Design review of a minibinder against a Streptomycetaceae STAS domain

The site on this STAS domain-containing protein from Streptomycetaceae posed a problem of mixed chemistry. Its helices and adjoining loops presented leucines, alanines and a phenylalanine among arginines, glutamates and amides. A binder had to cover the nonpolar surface while accommodating both signs of charge and leaving partners for any polar groups it buried.

Target, possibly one domain of a larger protein: MQPVLRTAHRNGPEGVRVVEVAGDADMDTTAPLRTALHRAVGARPAPVAVVVDCSGLEFCAAAGLNVLLRSREAALAAGVDFRLAAPRRQMRQLLRLTETDRVFTVDRARPTVVPAEHGTTAYAPPRRNGRPHPTAPPAPPVHGGTIAADPVRRH

Starting binder, 63 residues: SLAIAESLRYLKLPLRVEVLPGGSSSFYVDGHEVPEEEVRRVLRESKDDPEEMNRRFEEILRR

Computed backbone of the complex, before any changes:
């Protein structure tokens, strides 16, 4: 038995790159997570934003969180907005415990994914009760460096 | 805070959160359950000093 992490790159609305992550983000899975995020942040042309769709992430430990923090730093240095989307309760509790919910911009809804070019209709994921209808990350603000994130977490 | 986030980069002991049925959470340092308030206190009070943060978690585990 070994932990696994799966990643997929998707296109969001204009200029947004979505990285879907699923499984466990822990010490044994940091390399594939880092690789996927580095690829998204360094894409050419540069994205306006990278949104990490965490809806499939069943477990995140501090090691996975550290990869996300480093990827955020790299994104900001490159003028790329960095967002987490749809973290599950376990991940939200880690973010709250570590006060990194004040560091990341966190969207509760899954991001909108647009079709690949040329003709393949994108599958729209089912919407769940108890979550807002995914309002895609709309065109995120195009700026680097501002971390005036709303500390929306309690405390 | 950004200070806690920076110090987490040097954390030596695994820090994990489990969510239980019913919505409550359990917190673990190196596989040992630790009260949330105690984990929070270490993170906040040693946020600028990752060596201190690691030492305080190790002290908790020796109890």
């Amino acid at each position: 038995m070994q932990p696994v992490l799966r990643t997929a790159h998707r296109n969001g609305p204009e200029g947004v790159r979505v990285v879907e992550v699923a499984g466990d983000a822990d010490m044994d899975t940091t390399a594939p997570l880092r690789t996927a995020l580095h690829r998204a942040v360094g894409a050419r042309p540069a994205p306006v934003a990278v949104v990490v769709d965490c809806s499939g992430l069943e477990f995140c430990a501090a090691a996975g969180l550290n990869v996300l923090l480093r990827s955020r730093e790299a994104a900001l240095a490159a003028g790329v907005d960095f967002r987490l989307a749809a973290p599950r309760r376990q991940m939200r509790q880690l973010l709250r415990l570590t006060e990194t919910d004040r560091v990341f911009t966190v969207d509760r809804a899954r991001p909108t994914v647009v079709p690949a070019e040329h003709g393949t209709t994108a599958y729209a994921p089912p919407r769940r009760n108890g979550r807002p209808h995914p309002t895609a990350p709309p065109a995120p603000p195009v700026h680097g460096g501002t971390i005036a994130a709303d500390p929306v977490r309690r405390h | 805070s950004l200070a806690i986030a920076e110090s987490l980069r040097y954390l030596k002991l695994p820090l994990r959160v489990e969510v239980l049925p019913g919505g409550s959470s359990s917190f673990y340092v190196d596989g040992h359950e630790v009260p949330e308030e105690e984990v929070r206190r270490v993170l906040r009070e040693s946020k600028d000093d990752p060596e201190e943060m690691n030492r305080r978690f190790e002290e908790i585990l020796r109890r």

Nothing here was measured: the structures were predicted, and every effect came from comparing the modelled interfaces by computation. The starting binder met the target mainly through its first helix, first strand and second helix. Each mutant was made from the incumbent, the best design up to that point, and compared with it.

Mutant 1. With I4G and R44L, predicted binding was weaker. Binder I4, in the first helix, had packed against target T98 and E99, while binder R44, in the second helix, had formed a salt bridge with E99 and sat near the like charge of target R102. The mutant could not be placed confidently on the target. Glycine removed a side chain and leucine removed a charge, so both plausibly loosened the hold around E99. The starting design remained the incumbent.

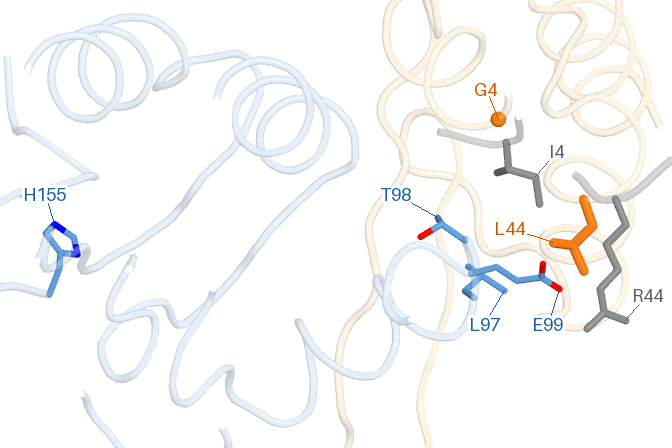
R44L and I4G are shown near target L97, T98 and E99, with old side chains in gray, new ones in orange and target residues in blue. Throughout, dashed lines are the polar contacts of just the one model drawn; the description keeps to bonds found in a majority of the models.

Mutant 2. The combination of R9D and L15W ranked worse. Binder R9, in the first helix, had lain close to target R70, a repulsion that aspartate might have relieved. Binder L15, in the first strand, had made a backbone-to-backbone hydrogen bond with target A62 and packed on L97. No reliable binding mode emerged. Tryptophan may have been too bulky there, though the aspartate could also have contributed.

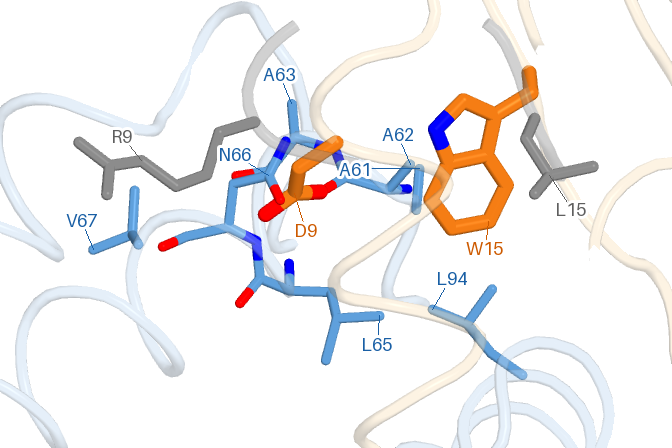
R9D and L15W are overlaid on the earlier design's pose, near target A62, L65, N66 and L94.

Mutant 3. Predicted affinity decreased with L8I and E36L. In the first helix, binder L8 had hydrogen-bonded through its backbone to target N66 and packed on T98; in the second, binder E36 had paired with target R96. Leucine could not keep that salt bridge, and isoleucine, which branches next to the backbone, may have fitted less well at position 8. The mutant's placement was too uncertain to tell which mattered.

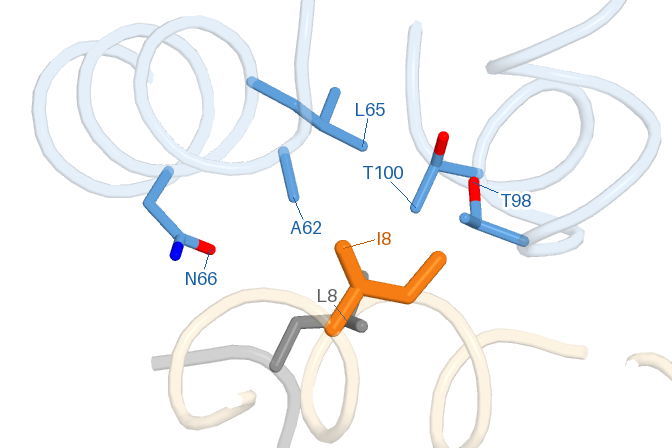
L8I is overlaid on the earlier design's pose, beside target L65, N66 and T98.

Mutant 4. I4V with L15I was expected to be a weaker binder. Both changes were conservative, shortening the binder side chain that had met target T98 and E99 and moving the branch point of the one that had met L97. Even so, the model found no convincing arrangement for the complex, which suggested that shape mattered as well as hydrophobicity at one or both positions.

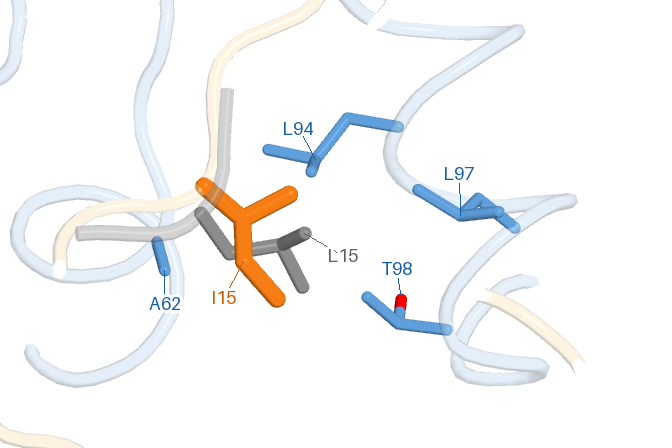
L15I is shown with target A62, L94, L97 and T98.

Mutant 5. V19P and S25D together gave lower predicted affinity. Binder V19, in the first strand, had packed on target R89 and Q90, while S25, in the second strand, had only grazed target Q93. The mutant had no dependable pose. Proline lacks a backbone NH and may have distorted the strand, but the added negative charge was not tested separately. The starting design stayed in place.

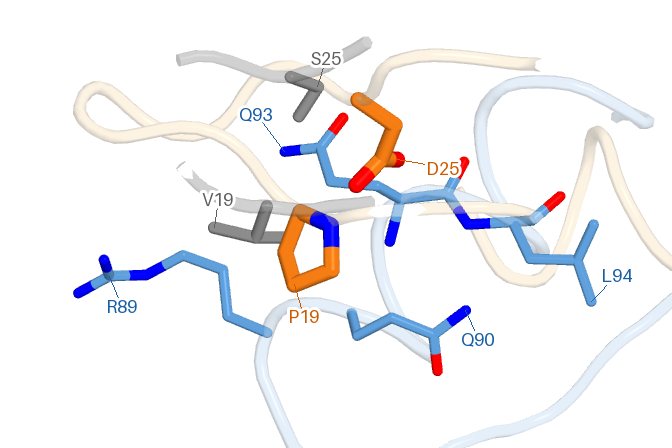
V19P and S25D are overlaid on the earlier design's pose, near target R89, Q90, Q93 and L94.

Mutant 6. With S7G and R16Y, predicted binding was far stronger. Position 7, in the binder's first helix, made no consistent target contact before or after. In the first strand, binder R16 had formed a salt bridge with target D26 and packed on F59. Y16 gave up the salt bridge but packed on both F59 and A61, and the neighbouring binder L15 gained packing on target A62. A flat aromatic ring probably suited this nonpolar patch better than a flexible, charged chain, although an indirect effect of the glycine could not be excluded. This mutant became the incumbent, and both changes were carried forward.

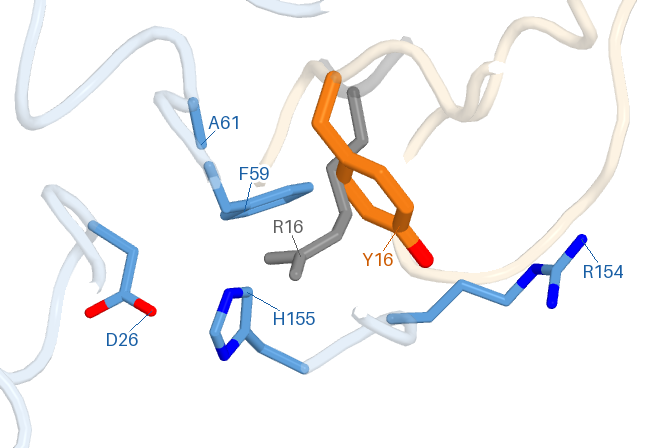
R16Y is shown with target D26, F59 and A61.

Mutant 7. A5V plus L15T ranked far worse. Binder A5, in the first helix, had rested against target L69, and L15 had packed on both A62 and L97. No trustworthy complex was predicted. Valine may have crowded a close helix contact, while the shorter, polar threonine offered less nonpolar surface to the target.

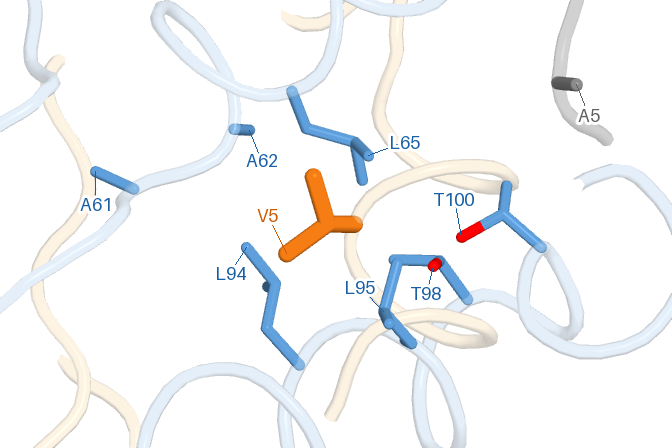
A5V is overlaid on the earlier design's pose, near target A62, L65, L94 and T98.

Mutant 8. Predicted affinity fell sharply with L8I and L15E. Binder L8 had lain against target N66 and T98, and L15 against A62 and L97, but the mutant's position could not be established. A carboxylate among nonpolar side chains would be costly to strip of water. However, L8I had also appeared in mutant 3, so the loss could not be assigned to glutamate alone.

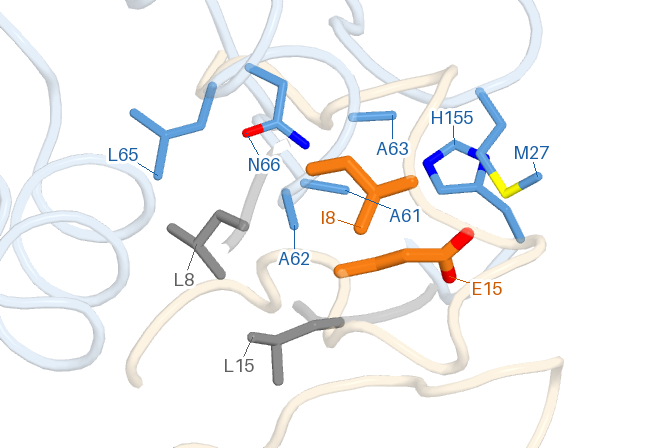
L8I and L15E are overlaid on the earlier design's pose, near target A61, A62, L65 and N66.

Mutant 9. The design carrying L11N and Y28F was expected to be a much weaker binder. Binder L11, in a loop, had only brushed target A62, and Y28, in the second strand, had made no persistent target contact. Those slight contacts did not explain why confidence in the pose was lost. Either residue may have supported the binder's own fold.

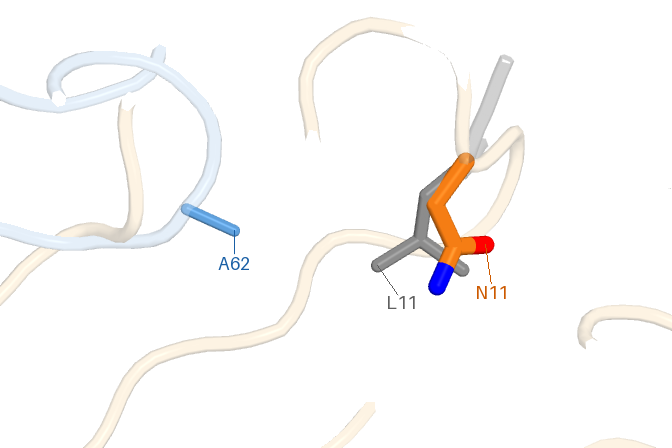
L11N is overlaid on the earlier design's pose, next to target A62.

Mutant 10. S1E and E18F made predicted binding much weaker. At the binder's N terminus, S1 had lightly touched target E99, R102 and V103, whereas E1 touched only R102. In the first strand, E18 had lacked a stable contact, and F18 packed on target F59. Elsewhere, binder G23 lost its backbone hydrogen bond to target R89. The new aromatic contact may have come at the price of shifting the binder, or E1 may have been repelled by E99.

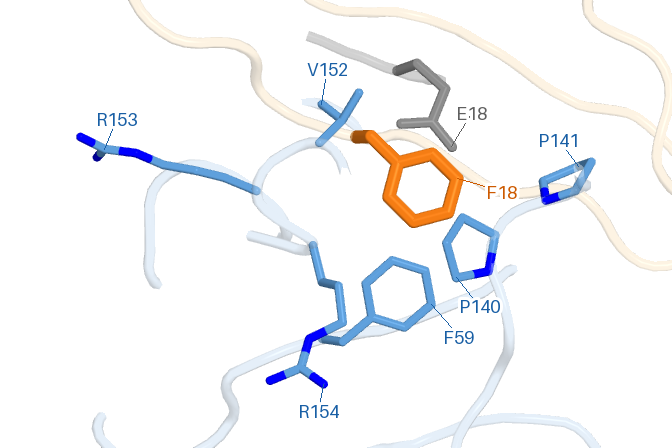
E18F is shown with target F59, V152, R153 and R154.

Mutant 11. For P14V with E18Y, predicted affinity was far lower. Binder P14, in the loop before the first strand, had packed on target M27, which valine scarcely reached. Y18, like the glutamate it replaced, found no lasting partner. Losing proline's packing and rigidity was a plausible cause, though both mutants with an aromatic residue at position 18 had fared poorly.

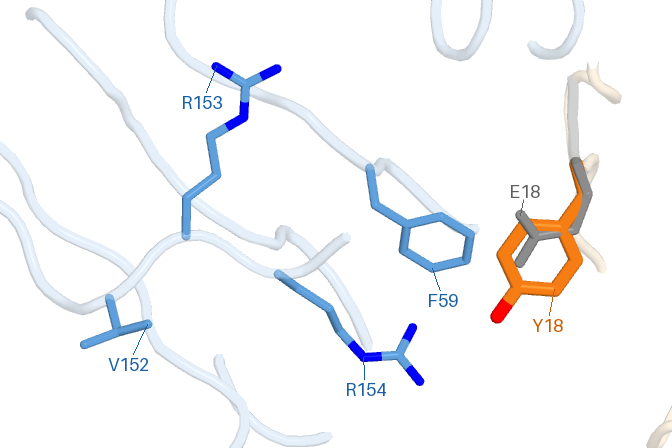
E18Y is shown with target F59, V152, R153 and R154.

Mutant 12. Introducing A5I and P14I produced a design that ranked far worse. Binder A5 had packed on target L69 and P14 on M27; with isoleucine at both positions, the binding mode became uncertain. Crowding at position 5 and a looser loop at position 14 would each fit the results with valine, but neither was isolated. Mutant 6 remained the incumbent.

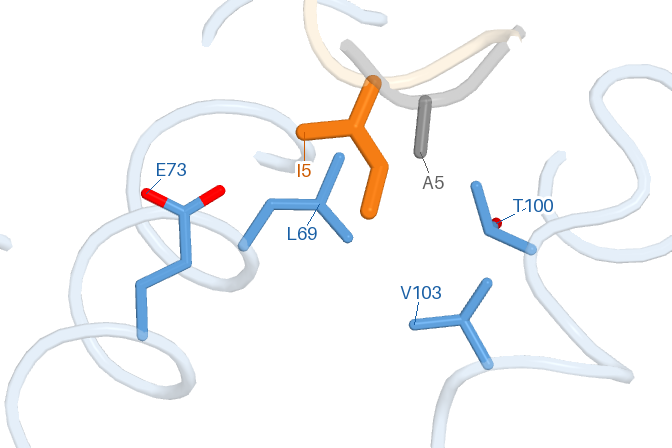
A5I is shown with target L69, E73, T100 and V103.

Mutant 13. Predicted affinity increased with R9H and V39I. In the incumbent, binder R9 had formed a salt bridge with target E73 but also packed against the like-charged R70. H9 packed on L69 and R70, hydrogen-bonded to R70 and E73, and gained a backbone hydrogen bond to N66. Histidine is mostly neutral and can both donate and accept hydrogen bonds, which probably suited a position between opposite charges. In the second helix, binder I39 packed on target L97 as valine had, and its extra carbon may also have helped. Binder I4 lost its packing on target T98. Both changes were kept in the new incumbent.

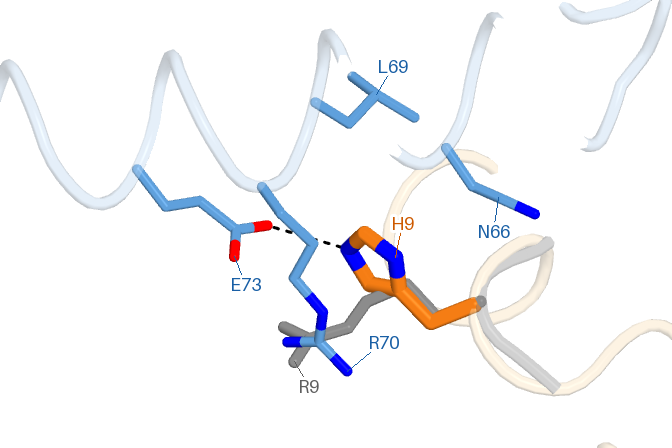
R9H is shown with target N66, L69, R70 and E73.

Mutant 14. With S1K and Y16F, predicted affinity decreased steeply. The incumbent's S1 had made a backbone-to-backbone hydrogen bond with target E99, but K1 held no steady contact despite its complementary charge. Binder F16 still packed on target F59 and A61, while H9 lost its hydrogen bond to target R70. The lost hydrogen bonds offered one explanation; the contacts showed no specific role for the tyrosine hydroxyl.

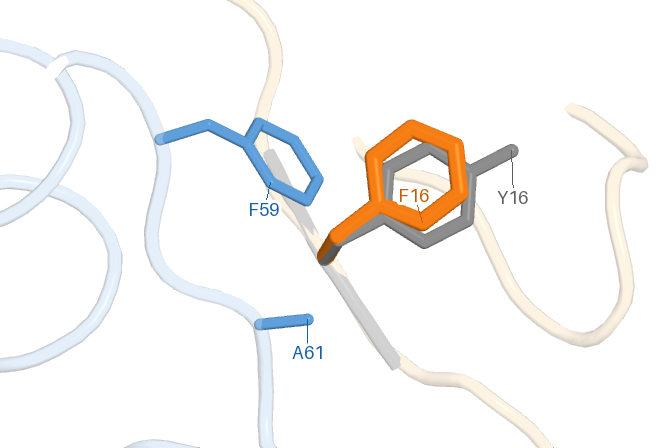
Y16F is shown with target F59 and A61.

Mutant 15. L2F combined with Y16L was expected to be a far weaker binder. In the first helix, binder F2 kept leucine's packing on target V103 and added R72. Binder L16 still reached target F59 and A61, but L15 lost its packing on A62. That was the contact gained when tyrosine arrived, so Y16 may have helped seat the strand, although the bulkier F2 could also have moved the binder.

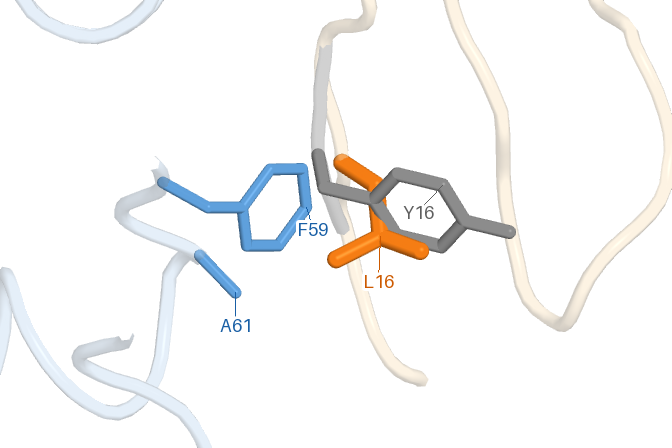
Y16L is shown with target F59 and A61.

Mutant 16. L8H and L15V left predicted binding much weaker. Binder L8 had packed on target T98 and L15 on A62 and L97, and both had made backbone hydrogen bonds to the target. The mutant could not be docked with confidence. A polar ring at position 8 and a shorter side chain at position 15 probably served this largely nonpolar surface less well than the leucines had.

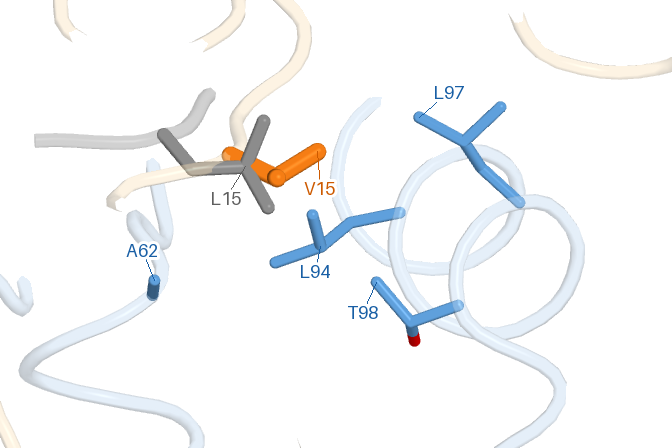
L15V is shown with target A62, L94, L97 and T98.

Mutant 17. The pairing of I4L and L8F ranked far worse. Binder L4 packed on target E99 as isoleucine had. Binder F8 kept the backbone hydrogen bond to target N66 and the packing on T98, and added packing on A62, L65 and N66. Meanwhile, binder S1 lost its backbone hydrogen bond with E99. The larger ring may have displaced the first helix, or L4 may have altered its tip; either way, broader contact did not translate into higher predicted affinity.

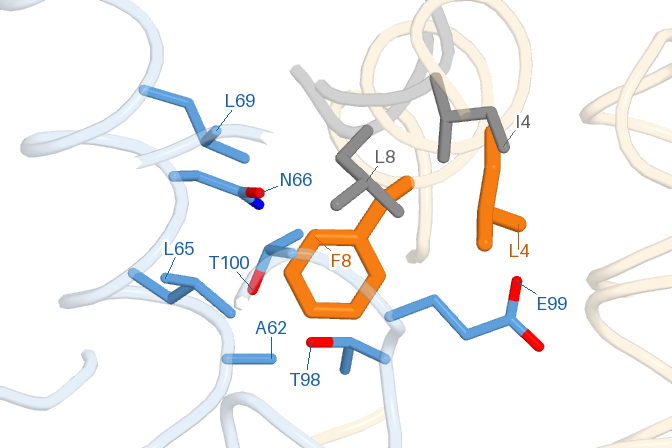
L8F and I4L are shown with target A62, L65, N66, T98 and E99.

Mutant 13 was the best design overall. It carried S7G, R9H, R16Y and V39I, had a confidently modelled interface and ranked far better than the start.

Final binder: SLAIAEGLHYLKLPLYVEVLPGGSSSFYVDGHEVPEEEIRRVLRESKDDPEEMNRRFEEILRR

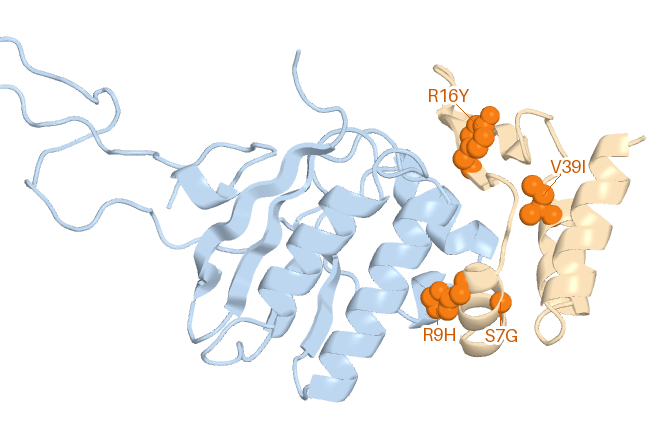
The whole final complex is shown with the target in pale blue, the binder in pale orange and the side chains that differ from the start as orange spheres.

The predictions favored a closely fitted nonpolar centre, with binder L15, F27, I39 and R40 on target L97, and L8 and L43 on T98. Binder V17 and V19 extended the contact along the helix bearing target R89, Q90, Q93 and L94. The preferred design offered tyrosine at position 16 to target F59 and A61, and histidine at position 9 between target R70 and E73. At the rim, binder E36 paired with target R96, and R40 and R44 with E99. Backbone hydrogen bonds from binder S1, L8, H9, L15, V17 and G23 completed the fit.

Because every change came with another, the individual preferences remained inferences. The predictions most consistently favored keeping leucine at binder positions 8 and 15, and also supported retaining I4, the small A5, P14 and Y16. They argued against larger side chains at positions 5 and 8, aromatics at 18, charge at 1 or 15, proline at 19, and extra packing that came at the expense of backbone hydrogen bonds.